# A nanobody against an archaeal dephospho-CoA kinase

An arginine stands on an exposed β-strand of the target, an archaeal GTP-dependent dephospho-CoA kinase, offering a binder both a backbone to pair with and a positive charge to meet. All structures and outcomes here are computed rather than measured, and may be mistaken.

Target sequence: MYILPESLRNELKKPLGKVVDENRIMDEIKNRKVTAVGDAVTVTIYEKGVVPDLTVVDFKIMRKELKGLREKVSHIGNRVVRINNPPGTITDELWQAVKDAYDGNEKTRIEVTGEEDLAALPCIFLAPENSVVIYGLPGKGIVTVNVNEGKKQLVGKVLGKMSTG

Starting nanobody: QVQLQESGGGLVQAGGSLRLSCAASGSEFPIFLMGWYRQAPGKQRELVAAISIDGITKYANSVKGRFTISRDNAANTVYLQMNSLKPEDTAVYYCNVQEDAPGGVIIEYWGQGTQVTVSS

Predicted starting complex, target first:
């Protein structure tokens, strides 16, 4: 289990990839394996006709503000894994769920009780070839990460700065 | 990972019968719950029937007495016998199974759906 130290929090405010406008997101994800981390970005690409190969959501926005969108997201993926992931952590359950989703052929939705924001890290690190990971960054917008060996090594260094439990 | 093979849907006149089946393959863990959901146009997906590995059943009120769920644990296959079909039963029917994975992790699988159309 990884635990986010406060000193690393500012580093994670920097985008791990390209910040894009909603109108340009399709250019970044066309013909790719798509991972969406977060409720809002998942809805955004789903309404543009893209079903992510991996989706990680906590439904916090949908419970509070946009209940109709919960029904739409509930149809994304034919494999659903429900886990607990406390805020500021990457649990072994979350890590394994991401790994299993990439190792299989089923479109998977991981539903998190707790917080999913750190899930972008395992989603990038464990991603297969031709993957793009999309997540929301408060104050910055939508980030697209074209996964390559350099990005995996960057994320690996971030993970190495986290505490382990 | 589990793959689901659904069959048995189609067009039927009111009062008729259909039998749906769904075979689950590739499971690594016990499939403790199998069942069927349905979704009609403009409606939310709703539970139709479910059956546990121990044979405990649950039915939606709207289908009690008309539909029967059963499962073959050796074949990991669930069946839904639908009798006395009504136009209101028209929907896409989805197979649903749940694995009980280590650490209390529940993994749920959905079939691609099979259309059932009941003409008046």
């Amino acid at each position: 289990m990884y635990i986010l130290p406060e000193s690393l929090r500012n580093e994670l405010k920097k985008p791990l990839g390209k910040v894009v406008d909603e109108n340009r997101i399709m250019d970044e994800i066309k013909n790719r394996k798509v991972t969406a981390v977060g409720d809002a970005v998942t809805v955004t690409i789903y309404e543009k006709g893209v079903v992510p190969d991996l989706t990680v959501v906590d439904f916090k926005i949908m419970r509070k503000e946009l209940k109709g969108l919960r029904e739409k997201v509930s149809h994304i993926g034919n494999r659903v894994v429900r886990i607990n992931n406390p805020p500021g952590t990457i649990t072994d359950e979350l890590w394994q769920a991401v790994k299993d989703a990439y190792d299989g052929n089923e479109k998977t939705r991981i539903e998190v009780t707790g917080e999913e924001d750190l899930a972008a890290l395992p989603c990038i690190f464990l991603a297969p070839e031709n993957s793009v990971v999309i997540y929301g960054l408060p104050g910055k917008g939508i980030v697209t990460v074209n996964v390559n060996e350099g990005k995996k090594q960057l994320v690996g260094k971030v993970l190495g700065k986290m505490s382990t439990g | 990972q589990v793959q689901l093979q659904e069959s048995g849907g189609g067009l039927v006149q009111a009062g008729g019968s259909l039998r749906l089946s769904c075979a689950a393959s590739g499971s690594e863990f016990p499939i403790f719950l199998m069942g069927w959901y349905r979704q009609a146009p403009g409606k939310q997906r709703e539970l139709v029937a479910a059956i546990s590995i121990d044979g405990i059943t649950k039915y939606a009120n709207s289908v009690k007495g008309r539909f029967t769920i059963s499962r073959d644990n050796a074949a990991n296959t669930v069946y839904l016998q639908m009798n006395s079909l009504k136009p209101e039963d028209t929907a896409v029917y989805y197979c649903n199974v749940q694995e009980d994975a280590p650490g209390g992790v529940i993994i749920e699988y959905w079939g691609q759906g099979t259309q059932v159309t009941v003409s008046s």

Residues are numbered sequentially along each chain, not by an antibody scheme. The nanobody's CDR3 loop runs beside the target's strand from Arg79 to Ile83, which includes that arginine, Arg82. Framework residues reach neighboring helices and loops. Each trial edits the current lead, the best design so far.

## Trial 1: Ile106→Leu + Tyr109→Ala

In CDR3, Ile106 forms a backbone hydrogen bond with target Arg82, while Tyr109 packs against and hydrogen-bonds to target Arg79. The paired edits likely disfavor complex formation. No reliable binding pose emerges, and neither edit can be singled out.

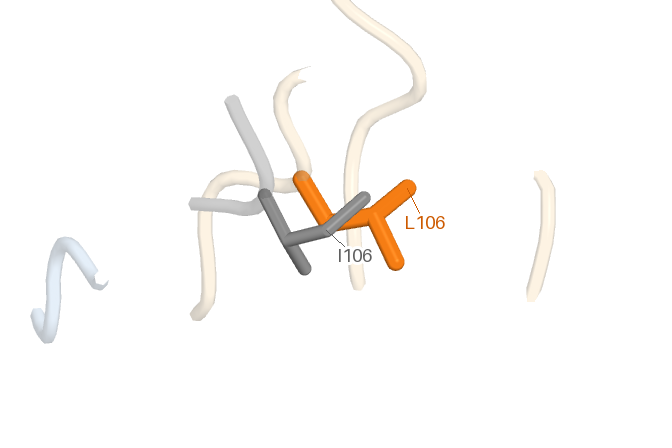
Ile106→Leu on the lead's pose, with no target residue near enough to draw; close-ups show old side chains gray, new ones orange and target residues blue. Throughout, dashed lines are the polar contacts of just the one model drawn; the discussion ignores those that don't recur across predictions.

## Trial 2: Val105→Ala + Glu108→Asn

CDR3's Val105 grazes target Val81, Arg82, Ile83 and Glu93. Glu108 pairs its backbone with target Val80 and forms a salt bridge with Arg82. The edits are predicted to reduce affinity, and the pose becomes uncertain. Asparagine lacks the charge for a salt bridge, though the smaller alanine may also contribute.

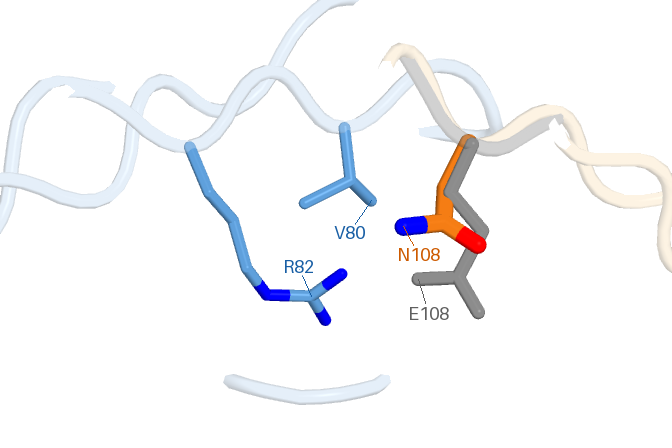
Glu108→Asn on the lead's pose, with target Val80 and Arg82.

## Trial 3: Ile107→Ala + Glu108→Arg

Ile107, also in CDR3, rests on target Arg79 and Val81, next to Glu108's salt bridge. Put simply, this variant is expected to stick less tightly. It finds no dependable pose, perhaps because alanine covers less surface, or because the new arginine repels target Arg82.

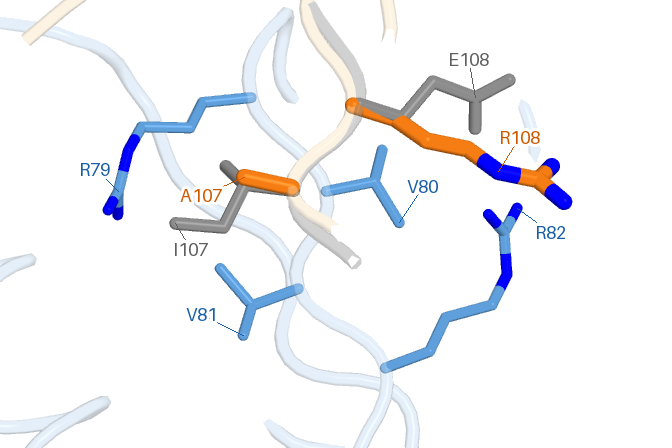
Ile107→Ala + Glu108→Arg on the lead's pose, with target Arg79, Val80, Val81 and Arg82.

## Trial 4: Ile53→Lys + Ile106→Thr

Ile53, in CDR2, has no lasting target contact, and Ile106 bonds to target Arg82 through its backbone. Modelled binding moves upward, and this variant becomes the current lead.

Lys53 stays clear of the target, Thr106 keeps the backbone bond, and framework Gln1 loses its packing on target Gly104. These contacts do not explain the gain. Threonine keeps the β-branching that suits a strand while being more polar, but the credit could belong to either edit.

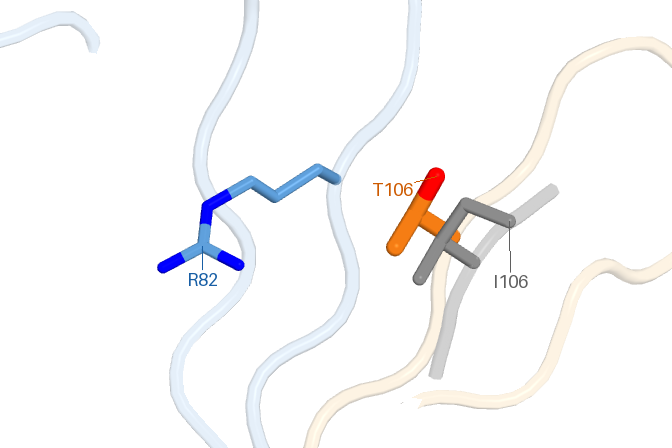
Ile106→Thr, with target Arg82.

## Trial 5: Tyr109→Val

Tyr109 lies against target Arg79 and hydrogen-bonds to it. With valine, the predicted grip tightens, and the edit is carried forward.

Val109 only brushes target Asn78 and Arg79, while framework Arg45 trades a hydrogen bond to the backbone of target Ser74 for one to His75. The smaller residue may let the nanobody settle differently. A visible contact need not be a beneficial one.

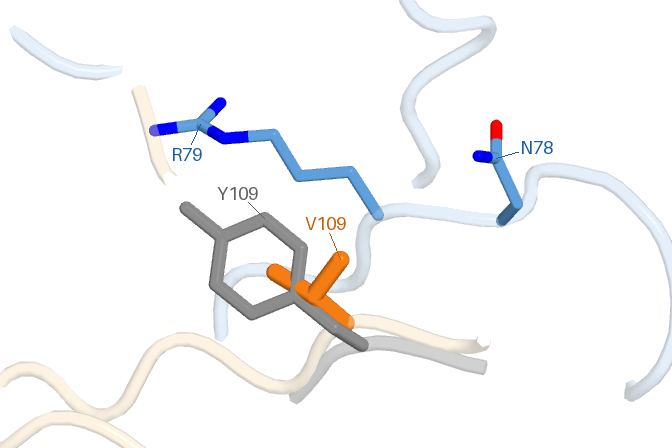
Tyr109→Val, with target Asn78 and Arg79.

## Trial 6: Val105→Ile + Ile107→Glu

Val105 now packs against target Ile83 and Glu93, and Ile107 against Arg79 and Val81. In silico, the pair looks like a major downgrade, with no convincing pose. Isoleucine may crowd its site, or glutamate may sit poorly on nonpolar Val81 despite the nearby arginine.

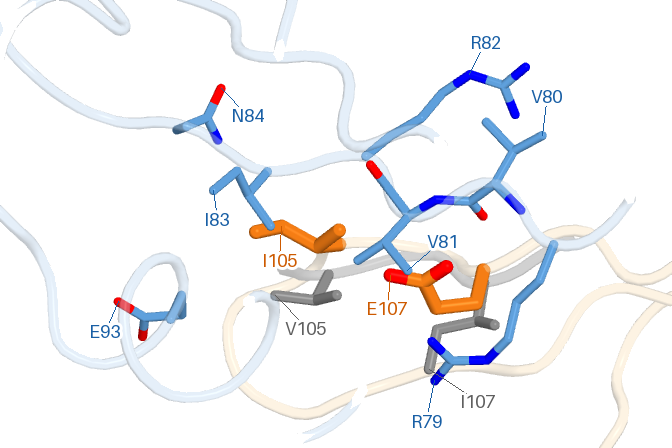
Val105→Ile + Ile107→Glu on the lead's pose, with target residues including Arg79, Val81, Ile83 and Glu93.

## Trial 7: Glu108→Phe

Glu108 engages both the backbone of target Val80 and the charge of Arg82. Phenylalanine likely disfavors complex formation strongly, and the pose is no longer well defined. Aromatic rings can stack on arginine, but here that seems a poor substitute for an opposite charge.

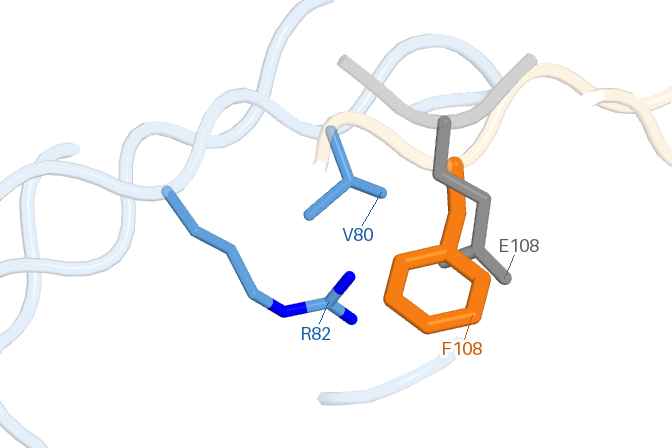
Glu108→Phe on the lead's pose, with target Val80 and Arg82.

## Trial 8: Ile107→Leu

Ile107 covers target Arg79 and Val81. Its isomer leucine is predicted to reduce affinity sharply, leaving no trustworthy pose. Hydrophobicity alone appears insufficient: moving the branch outward changes the packing shape and weakens the preference for a strand conformation.

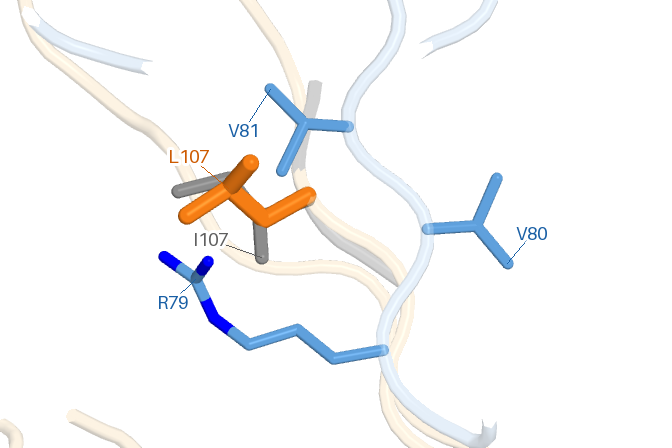
Ile107→Leu on the lead's pose, with target Arg79, Val80 and Val81.

## Trial 9: Val105→Gln

Val105 sits against target Ile83 and Glu93. With glutamine, the nanobody is expected to stick far less tightly, and its placement becomes uncertain. A long, polar side chain probably fits badly where compact valine meets Ile83.

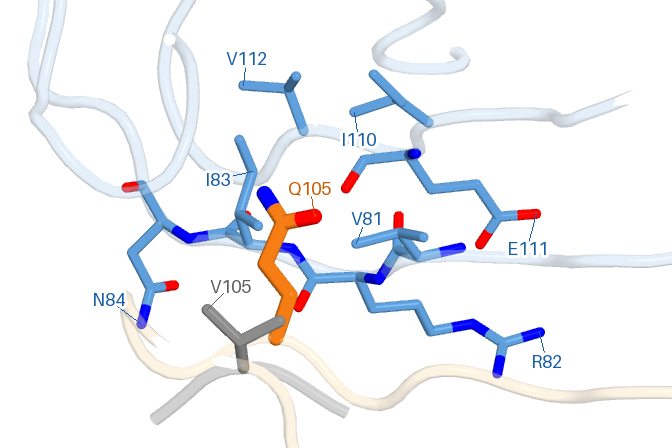
Val105→Gln on the lead's pose, with target residues including Val81, Arg82, Ile83 and Asn84.

## Trial 10: Thr106→Leu

Thr106 holds the backbone bond to target Arg82. Modelled binding drops steeply, and no firm pose is found. A side chain can matter even when the contact is through the backbone, perhaps by setting the strand's shape or its exposure to water.

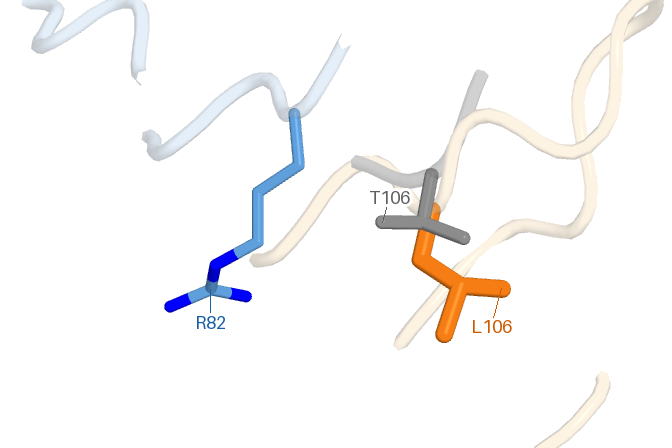
Thr106→Leu on the lead's pose, with target Arg82.

## Trial 11: Phe29→Tyr + Asp100→Arg

Neither the nanobody's Phe29, in CDR1, nor its Asp100, in CDR3, touches the target consistently. The predicted grip tightens, and both edits join the current lead. The new residues also lack steady contacts, so the interface offers no explanation. An indirect effect on loop shape or overall charge is possible.

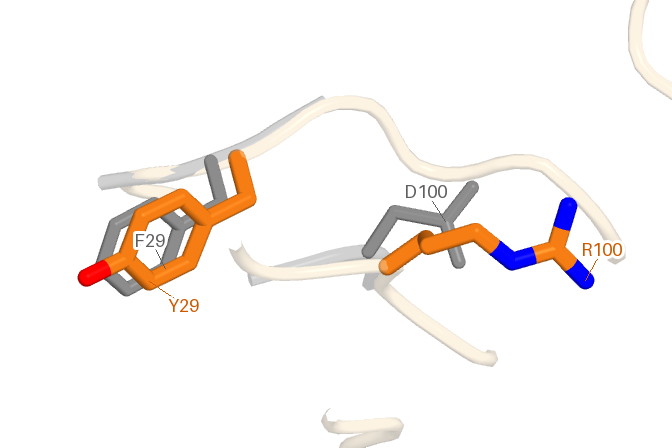
Phe29→Tyr + Asp100→Arg, with no target residue near enough to draw.

## Trial 12: Thr106→Leu

In the updated lead, Thr106 still pairs with the backbone of target Arg82. Leucine looks like a downgrade in silico, though a milder one than in trial 10. This time the pose and the backbone bond survive, which suggests that threonine offers something beyond that bond.

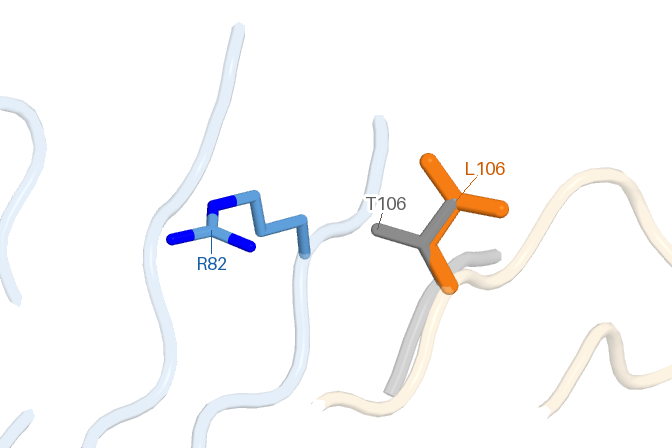
Thr106→Leu, with target Arg82.

## Trial 13: Thr106→Ile + Glu108→Met

Thr106 and Glu108 supply backbone bonds to target Arg82 and Val80, and Glu108 adds the salt bridge. The edits likely disfavor complex formation by a wide margin. Both backbone bonds persist, but Met108 merely packs against Arg82. The lost charge pair is a plausible cause, although isoleucine may share the blame.

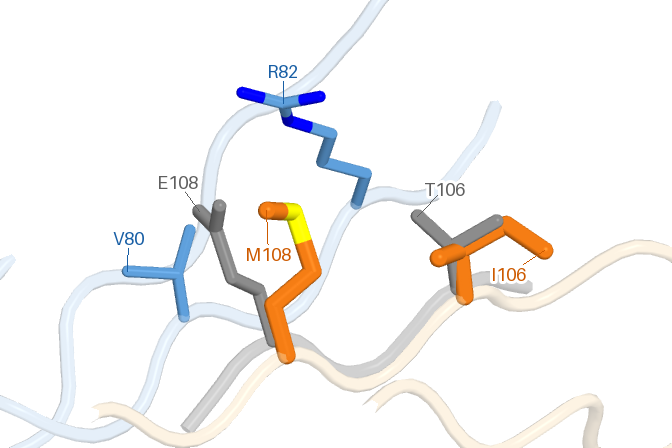
Thr106→Ile + Glu108→Met, with target Val80 and Arg82.

## Trial 14: Thr106→Ile + Val109→Tyr

These edits restore two starting residues, where Thr106 bonds to target Arg82 and Val109 skims Asn78 and Arg79. The pair is predicted to reduce affinity greatly.

Ile106 keeps the backbone bond, Tyr109 regains its hydrogen bond and packing with Arg79, and Gln1 gains packing on target Gly104 and Glu106. The added contacts do not account for the loss, but its direction agrees with trials 4 and 5.

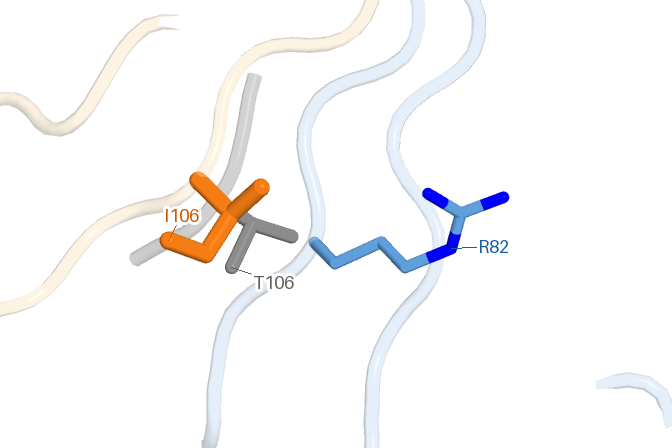
Thr106→Ile, with target Arg82.

## Trial 15: Val105→Arg + Glu108→Asp

Val105 packs on target Ile83 and Glu93, while Glu108 reaches Arg82. This variant is expected to stick much less tightly and has no credible pose. Arginine may be too bulky despite Glu93's complementary charge, or aspartate too short to maintain the salt bridge.

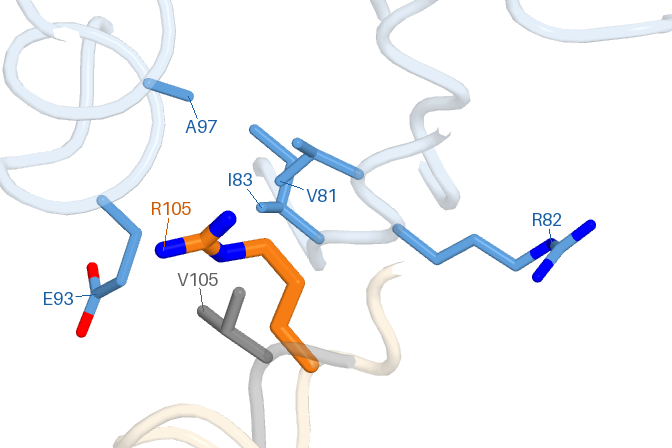
Val105→Arg on the lead's pose, with target Val81, Arg82, Ile83, Glu93 and Ala97.

## Trial 16: Glu108→Lys

Glu108's carboxylate pairs with target Arg82. With lysine, modelled binding falls far below the current lead's, and the pose is unresolved. The charge reversal probably turns attraction into repulsion.

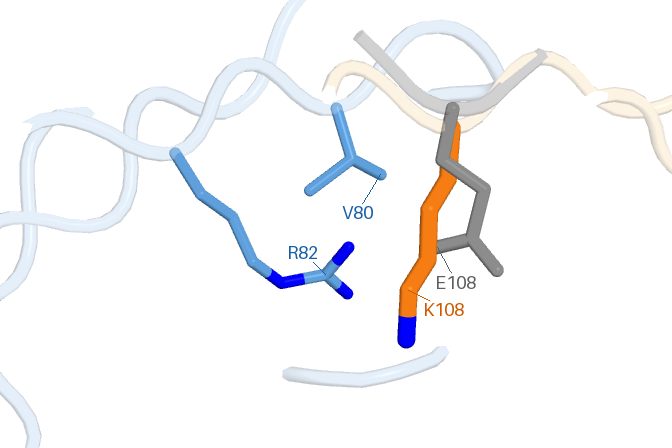
Glu108→Lys on the lead's pose, with target Val80 and Arg82.

## Trial 17: Gly103→Glu

Gly103, in CDR3, makes only glancing contact with target Glu93. The predicted grip neither tightens nor loosens appreciably, so the current lead stands. Glu103 packs against Glu93 but brings like charges together, and the two effects may cancel.

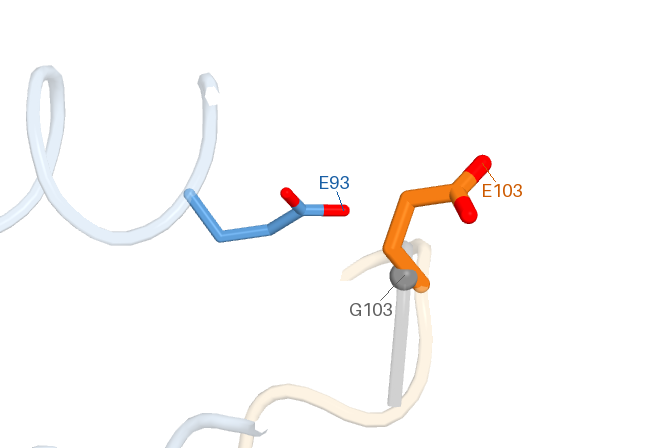
Gly103→Glu, with target Glu93.

## Trial 18: Ile107→Arg

Ile107 lies across target Arg79 and Val81. In silico, arginine looks like a severe downgrade, with no reliable pose. It gives up the branched nonpolar shape and probably places a positive charge beside Arg79.

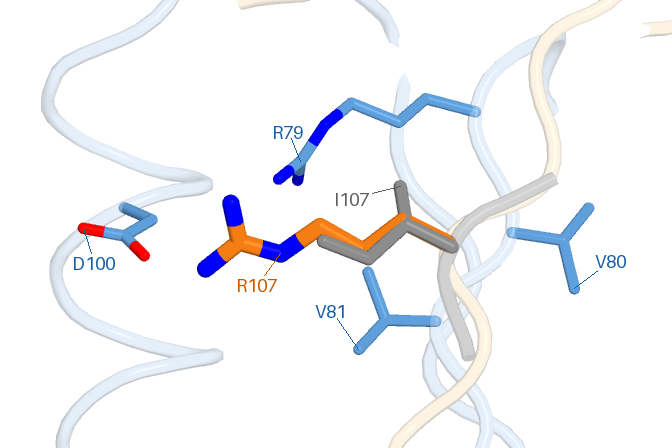
Ile107→Arg on the lead's pose, with target Arg79, Val80, Val81 and Asp100.

## What this target wants from a binder

The best design comes from trial 11 and carries Phe29→Tyr + Ile53→Lys + Asp100→Arg + Ile106→Thr + Tyr109→Val. It is predicted to bind far better than the starting nanobody, with moderate confidence in the modelled interface.

Final sequence: QVQLQESGGGLVQAGGSLRLSCAASGSEYPIFLMGWYRQAPGKQRELVAAISKDGITKYANSVKGRFTISRDNAANTVYLQMNSLKPEDTAVYYCNVQERAPGGVTIEVWGQGTQVTVSS

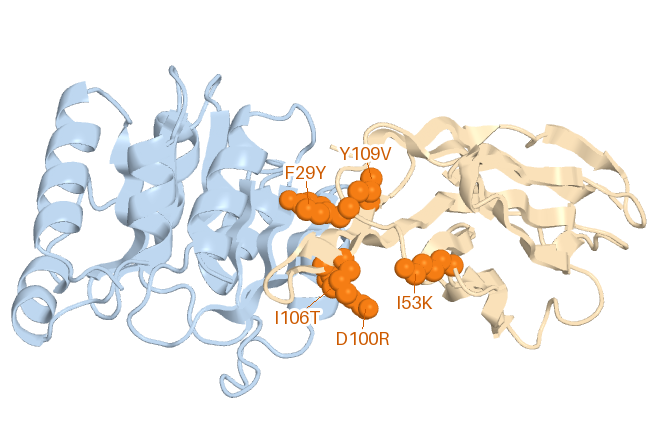
The final complex, with the target pale blue, the nanobody pale orange and side chains that differ from the start as orange spheres.

The predictions favor a binder that extends the target's β-sheet. Backbone hydrogen bonds join nanobody Thr106, Glu108 and framework Trp110 to target Arg82, Val80 and Asn78, respectively. At the flanks, Gln1 packs on target Arg79 and bonds to the backbone of target Asp100, while Arg45 rests on target His75.

Along the binder's strand, they favor compact valine at 105 against target Ile83 and Glu93, isoleucine at 107 over Arg79 and Val81, and glutamate at 108 opposite Arg82. Threonine is preferred to leucine at 106, and valine to tyrosine at 109. Lys53, Tyr29 and Arg100 accompany predicted gains, but their individual roles are unresolved.

The predictions argue against a long polar residue at 105, a changed shape or added charge at 107, and a neutral or positive residue at 108. They also warn against choosing a side chain simply because it touches more of the target.